Engineer: A phenylalanine on a target strand lies at the heart of this site, touched by both a helix and a strand of our 68-residue minibinder. The target is a bacterial relaxase/mobilization nuclease domain-containing protein.

Target sequence: MANIKFIAVSRSLSGILDYVTNREKTVERLISGVNCVAQTAQDEFEAVKKQFHKTDGRSYYHIVQAFAPDDPLDFDTAHEIGLKFAKYFKGYQCVVVTHMNTAHIHNHIIMNSVNFKNGQKFHQSAREMQQAK

Starting binder: QRERERERERERKKELIIPITEPYGKAMEKFQKAMLEALDEAGDDAPVEVRMKLGPNAPPDVLEILRQ

A model of the two together, with the target as the first chain:
């Protein structure tokens, strides 16, 4: 059974990216970008926000997929599951990282809060909606 | 006095249990709806956590569903 968590907190984009890409927990082939290059994702996410003038509010969203410890799942298959999950959110850049350093496999997905095609926020608050006009 | 711990617990938890018989697209629609509702309820700066548990059929079934 997989347990998937969606988490939104006030933490810097650079901080979460440094945390999830820590090489004590993962390797290069298990770090991927969706609609971006993983190694430059911070700059690419920020550029999209600046392009559409949406640099305030929540900077990203964090999704954790946790797989059971007795699942016959290898790391590469787990990573493909993470990529498919991230690709559901059309028009958003994501970084997908698979962690190998625990009793069970985890995927971390960091998703930009602003759509790169049209600048639509994943979630626009009532306050932001009022301020838009 | 220890209201901070209880407040964090109250703010953190929504849980969906989605049966394995549900198509992947429908499951993801329900998850995204739950995400957006939790964000609406929490406001701009409050922590949000929403959980989705896939049904009892574990990773081999998940991989096949995701290949759809």
């Amino acid at each position: 059974m997989a347990n998937i968590k969606f988490i939104a907190v006030s933490r810097s984009l650079s901080g979460i990216l440094d945390y999830v890409t820590n090489r004590e927990k993962t390797v290069e082939r298990l770090i991927s970008g969706v609609n971006c290059v993983a190694q430059t994702a911070q700059d690419e996410f920020e550029a999209v926000k600046k392009q559409f003038h949406k640099t305030d509010g929540r900077s990203y969203y964090h999704i954790v997929q946790a797989f059971a410890p007795d699942d016959p799942l290898d790391f590469d298959t787990a990573h493909e599951i993470g990529l498919k999950f991230a690709k559901y959110f059309k028009g958003y850049q994501c970084v997908v990282v698979t962690h190998m350093n625990t009793a069970h496999i985890h995927n971390h997905i960091i998703m930009n809060s602003v759509n790169f095609k049209n600048g639509q926020k994943f979630h626009q608050s009532a306050r932001e909606m009022q301020q838009a006009k | 006095q220890r209201e901070r711990e209880r407040e964090r617990e109250r703010e953190r938890k929504k849980e969906l249990i989605i049966p394995i018989t549900e198509p992947y697209g429908k499951a993801m629609e329900k998850f995204q709806k739950a995400m957006l509702e939790a964000l609406d309820e929490a406001g701009d700066d409050a922590p949000v956590e929403v959980r989705m548990k896939l049904g009892p059929n574990a990773p081999p079934d998940v991989l096949e569903i995701l290949r759809q």

Analyst: Everything said here about structures and binding is computed rather than measured. Each round makes replacements in the template, the best binder so far.

Engineer: What comes of Val48 to Ile and Leu54 to Ile in the binder's second strand, with Ala58 to Met in a loop?

Analyst: They are expected to hurt, so the template stays. Val48 pairs its backbone with target Ala8 and rests against Phe6, that central phenylalanine, while Leu54 pairs with target Ala2. Ala58 is peripheral. The variant has no reliable placement, so the cause is unclear.

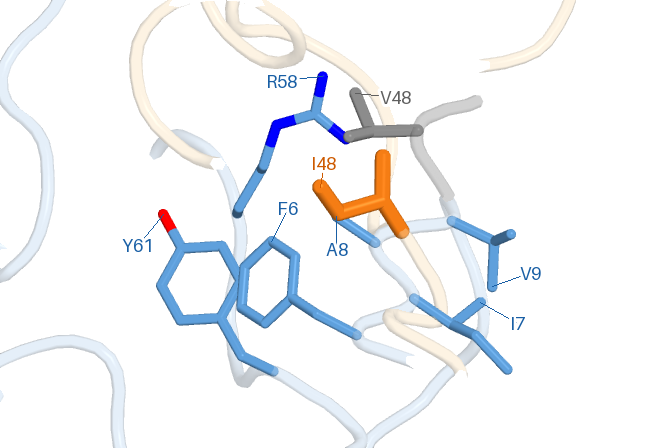
Val48 to Ile overlaid on the template's pose, with the old side chain gray, the new one orange, and target residues including Phe6 and Ala8 blue. Only one of the repeated predictions is pictured each time, with dashes for its possible hydrogen bonds; the text follows the consensus of the predictions, so the two can differ.

Engineer: And Phe31 to Ser in the second helix, with Glu49 to Ser and Pro56 to Lys?

Analyst: That variant is predicted to bind far more weakly and is dropped. Phe31 nestles against target Ile4, Phe6 and Phe85, Glu49 lies against target Lys5, and Pro56 only grazes the target. The new arrangement is uncertain, but small, polar serine probably leaves that hydrophobic patch uncovered.

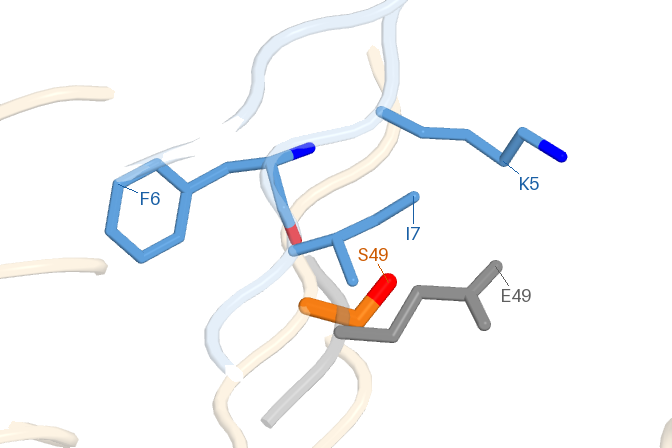
Glu49 to Ser overlaid on the template's pose, with target Lys5, Phe6 and Ile7.

Engineer: What about Leu39 to Gln, Glu49 to Arg and Arg67 to Lys?

Analyst: These are predicted to be strongly deleterious, and none is kept. From the second helix, Leu39 contacts target Phe6, Arg58, Tyr61 and His123, whereas Arg67 hardly reaches the target. With no dependable pose, I can only infer that glutamine weakens nonpolar packing or that Arg49 repels target Lys5.

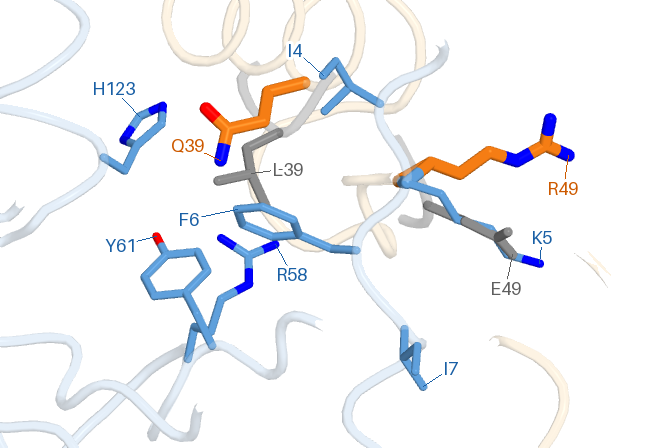
Leu39 to Gln and Glu49 to Arg, with target Lys5, Phe6, Arg58 and His123.

Engineer: How do Ala42 to Arg and Leu66 to Phe fare?

Analyst: Weaker binding is predicted, so the template stands. Ala42 skims target Arg58, and Leu66, in the binder's tail, touches target Ile81 and makes a backbone hydrogen bond to target Lys84. Charge repulsion or an oversized ring could be responsible, though the variant's position is unresolved.

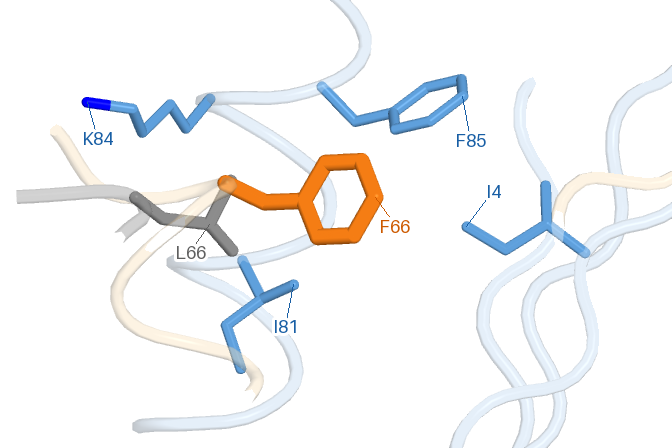
Leu66 to Phe overlaid on the template's pose, with target Ile81, Lys84 and Phe85.

Engineer: Suppose we take Met35 to Arg, Ala42 to Leu and Leu54 to Val.

Analyst: The set is expected to hurt and is discarded. Met35, on the second helix, sits among target Phe6, Phe89 and Phe122, where burying a charge is plausibly costly. No trustworthy pose separates that effect from the other two replacements.

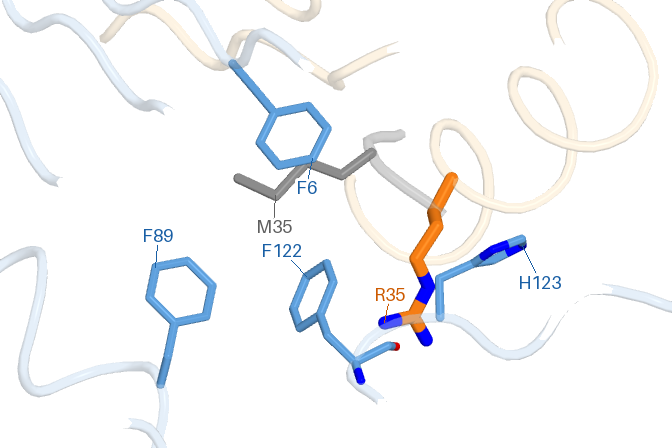
Met35 to Arg overlaid on the template's pose, with target Phe6, Phe89 and Phe122.

Engineer: What do Phe31 to Tyr and Lys53 to Ala do?

Analyst: They are predicted to be deleterious, leaving the template unchanged. Lys53 merely brushes target Ala2 and Asn3. Tyrosine keeps the ring at 31 but adds a hydroxyl that may lack a partner in the hydrophobic patch. The modelled complex is too uncertain to confirm this.

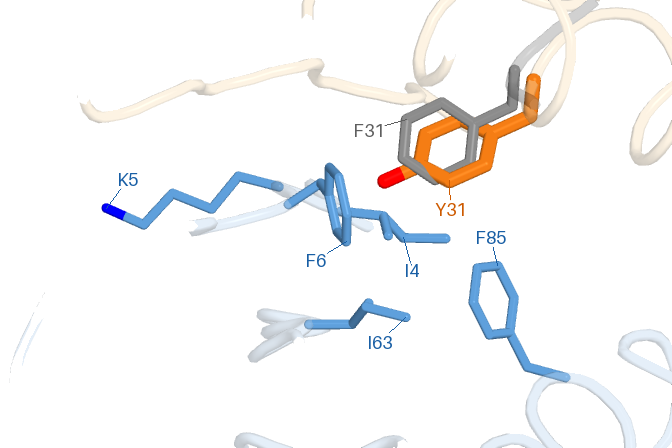
Phe31 to Tyr, with target Ile4, Phe6 and Phe85.

Engineer: And Asp40 to Lys in the second helix, with Leu63 to Phe in the third?

Analyst: This binder is predicted to bind more weakly and is set aside. Asp40 hydrogen-bonds to target His123, while Leu63 scarcely meets target Thr77. Reversing the charge may break that bond, but the new contacts cannot be established.

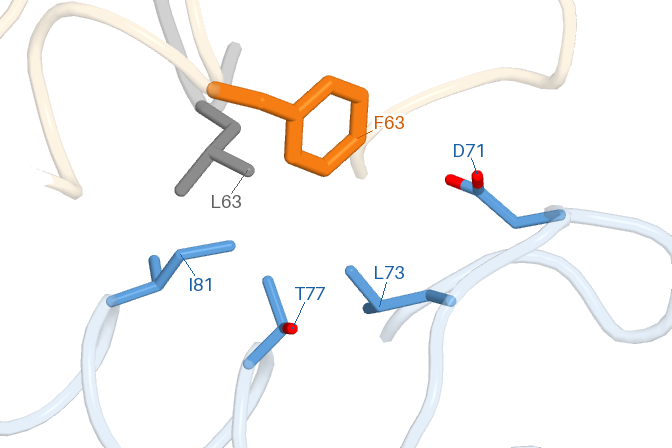
Leu63 to Phe, with target Leu73, Thr77 and Ile81.

Engineer: How about Pro47 to Trp, Arg51 to Lys and Arg67 to Glu?

Analyst: They are expected to hurt badly, so we keep the template. Loop residues Pro47 and Arg67 make only glancing contact, and lysine at 51 retains the positive charge that arginine holds near target Lys5. The variant has no credible placement, and the old contacts don't explain so large a loss.

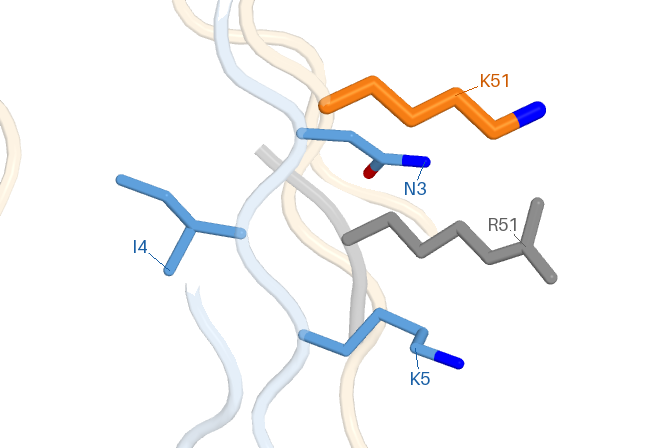
Arg51 to Lys overlaid on the template's pose, with target Asn3, Ile4 and Lys5.

Engineer: What happens with Met35 to Ile, Arg51 to Thr and Leu54 to Pro?

Analyst: This design is predicted to bind far more tightly and becomes the template. Thr51 rests against target Asn3 and Lys5 without arginine's positive charge, and binder Glu49 gains a salt bridge to that lysine. Ile35 keeps target Phe6 and Phe122 but loses Phe89. Pro54, lacking an amide hydrogen, gives up the backbone bond to target Ala2. Elsewhere, binder Ile65 gains a backbone hydrogen bond to target Gln65 and contact with target Phe85. Relief of repulsion is a plausible reason, but the round isolates no single replacement.

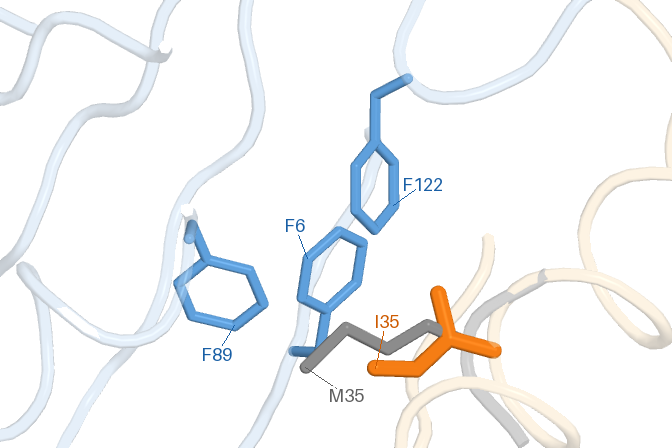
Met35 to Ile, with target Phe6, Phe89 and Phe122.

Engineer: And Tyr24 to Ile with Ala42 to Ile, both in the second helix?

Analyst: The pair is expected to help, and both join the template. Tyr24 only grazes target Phe85 and Tyr88, whereas Ile24 settles against Tyr88. Ile42, like alanine, hardly touches target Arg58. Binder Met28 picks up target Phe89, and the backbones of Asp44 and Asp45 bond to target Arg58 and Ser10, although Glu49's salt bridge goes. The helix may simply seat better.

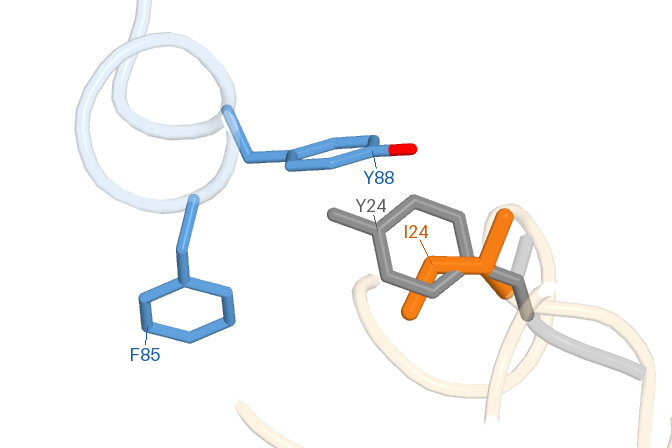
Tyr24 to Ile, with target Phe85 and Tyr88.

Engineer: What follows from Asp44 to Ile and Glu64 to Ala?

Analyst: Much weaker binding is predicted, and neither is kept. Asp44 holds target Arg58 through the loop backbone, and Glu64, in the third helix, forms a salt bridge with target Lys84. Alanine cannot make that bridge, and isoleucine may reshape the loop, though the resulting pose is unreliable.

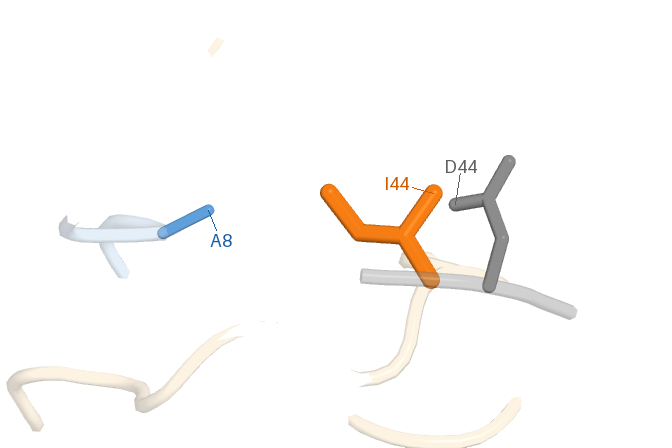
Asp44 to Ile, with target Ala8.

Engineer: What of Phe31 to Gln with Lys53 to Glu?

Analyst: They are predicted to be highly deleterious, so the template stays. No convincing complex emerges. Lys53 is still marginal, while Phe31 still covers target Ile4, Phe6 and Phe85. Serine, tyrosine and glutamine all appear in losing variants, suggesting that 31 needs a wholly nonpolar side chain, although each comes with other replacements.

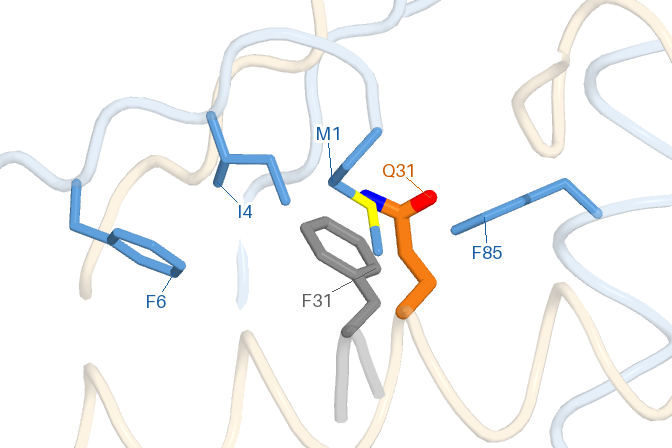
Phe31 to Gln, with target Ile4, Phe6 and Phe85.

Engineer: Consider Ile24 to Tyr, Asp44 to Glu and Ile65 to Glu.

Analyst: That combination is expected to hurt greatly and is dropped. Tyr24 loses the packing against target Tyr88. Glu44 keeps the backbone bond to target Arg58 and adds a hydrogen bond to target Ser125, but approaches the like-charged target Glu128. Glu65 has no stable contact, where isoleucine engages target Gln65, Lys84 and Phe85. A carboxylate probably suits that partly aromatic surface poorly.

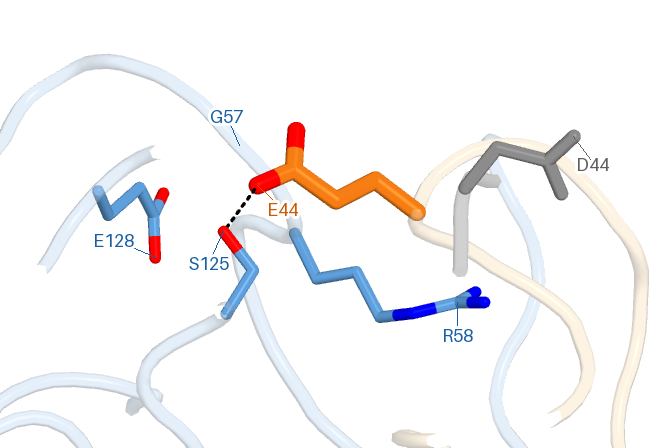
Asp44 to Glu, with target Arg58, Ser125 and Glu128.

Engineer: And Leu39 to Lys with Ala46 to Gln?

Analyst: The variant is predicted to bind much more weakly, and the template holds. Leucine's packing against target Arg58, Tyr61 and His123 gives way to a positive charge beside that arginine, which likely repels it. Gln46 loses alanine's backbone bond to the same arginine, and binder Phe31 slips off target Ile4 and Phe85.

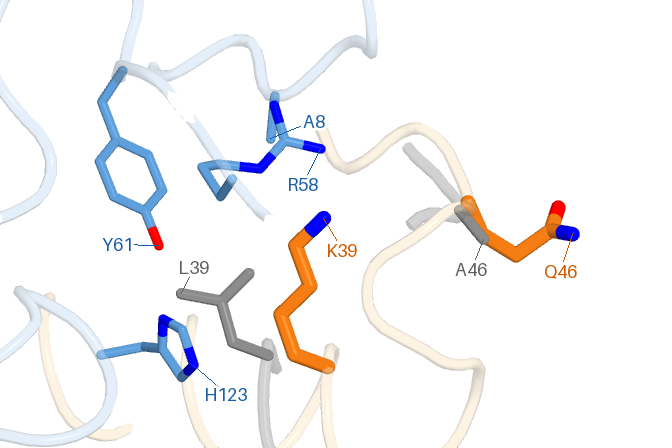
Leu39 to Lys and Ala46 to Gln, with target Ala8, Arg58, Tyr61 and His123.

Engineer: How do Pro19 to Glu, Gln32 to Lys and Leu39 to Ile turn out?

Analyst: They are predicted to be beneficial, and all enter the template. On the second helix, Lys32 keeps glutamine's contact with target Phe89, adds target Phe122 and hydrogen-bonds to the backbone of target Tyr88. Lysine's long hydrocarbon stem can lie along rings while its tip donates a bond. That may outweigh lost packing, since Ile39 retains only target His123 and Ile35 leaves target Phe122. Position 19, in the first strand, has no lasting contact either way.

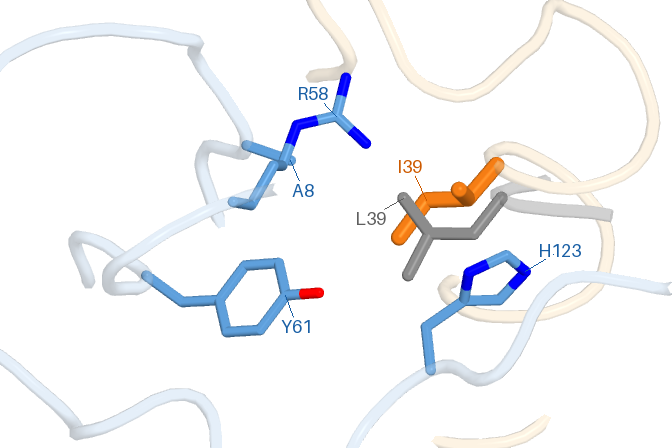
Leu39 to Ile, with target Arg58, Tyr61 and His123.

Engineer: What about Val50 to Tyr, Ile65 to His and Arg67 to Lys?

Analyst: These are expected to hurt severely and are rejected. Val50 pairs its backbone with target Phe6, and Ile65 lies against target Lys84 and Phe85. In this template, Arg67 contacts target Phe67 and Leu73 and forms a salt bridge with target Asp71. Extra bulk, added polarity or a shorter reach could each matter, but the variant cannot be placed with confidence.

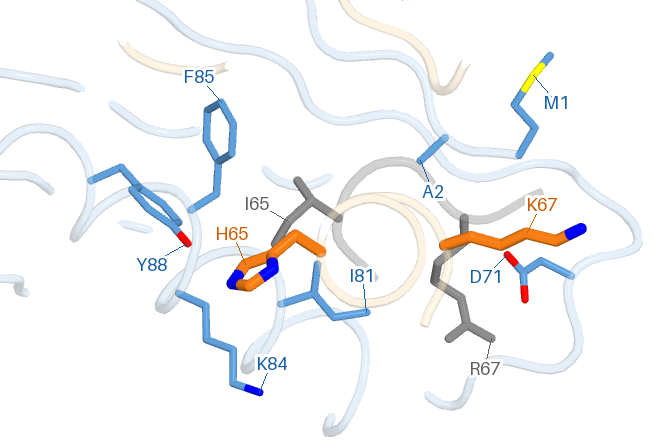
Ile65 to His and Arg67 to Lys, with target Asp71, Lys84 and Phe85.

Engineer: And Ile24 to Met, Met28 to Val and Ala46 to Asp?

Analyst: Far weaker binding is predicted, so none carries forward. Met24 adds target Phe85 to its Tyr88 contact, but the shorter Val28 loses Phe85 while keeping target Tyr88 and Phe89. Asp46 forfeits the backbone bond to target Arg58, as glutamine does, so the loop may need a small residue there. A new salt bridge from binder Asp44 to that arginine apparently cannot compensate.

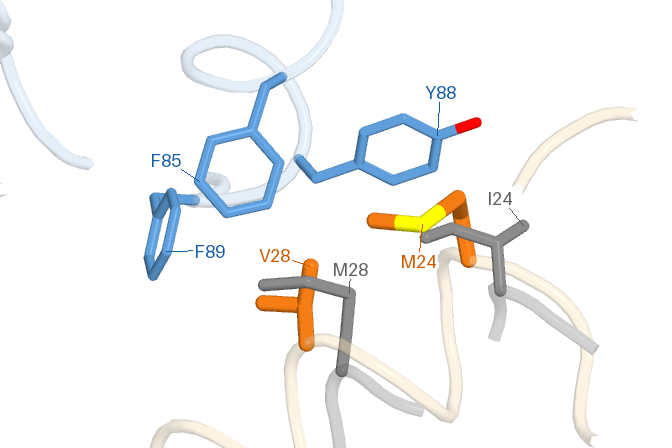
Met28 to Val and Ile24 to Met, with target Phe85, Tyr88 and Phe89.

Engineer: Which design is best overall?

Analyst: The template carrying Glu19, Ile24, Lys32, Ile35, Ile39, Ile42, Thr51 and Pro54. It is predicted to bind far more tightly than the starting binder, with a confidently modelled interface.

Its sequence: QRERERERERERKKELIIEITEPIGKAMEKFKKAILEAIDEIGDDAPVEVTMKPGPNAPPDVLEILRQ

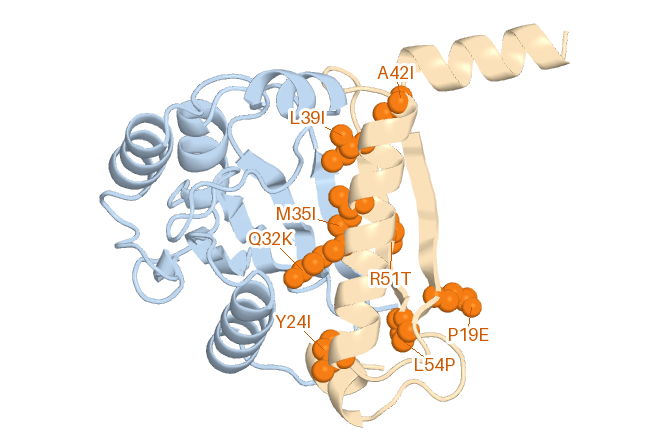
The whole final complex, with the target pale blue, the binder pale orange and side chains that differ from the start as orange spheres.

Engineer: So what does this target want from a binder?

Analyst: The predictions favor a helix with a nonpolar face over the target's aromatic residues: Ile24 and a long Met28 at target Tyr88, Phe31 and Ile35 at target Phe6, and Leu36 and Ile39 at target His123. Binder Lys32 and Asp40 add hydrogen bonds along that face.

Beside it, they favor a strand pairing binder positions 48, 50 and 52 with target Ala8, Phe6 and Ile4, with uncharged Thr51 next to target Lys5. The loop backbone at Asp44 and a small Ala46 holds target Arg58. Near the binder's end, hydrophobic Ile65 covers target Phe85, while Glu64 and Arg67 complement target Lys84 and Asp71.

Because the replacements come in groups, the cautions are inferences: avoid polar or charged side chains at binder positions 31, 35, 39 and 65, shortening 28, enlarging 46, and placing positive charge beside target Lys5 or Arg58.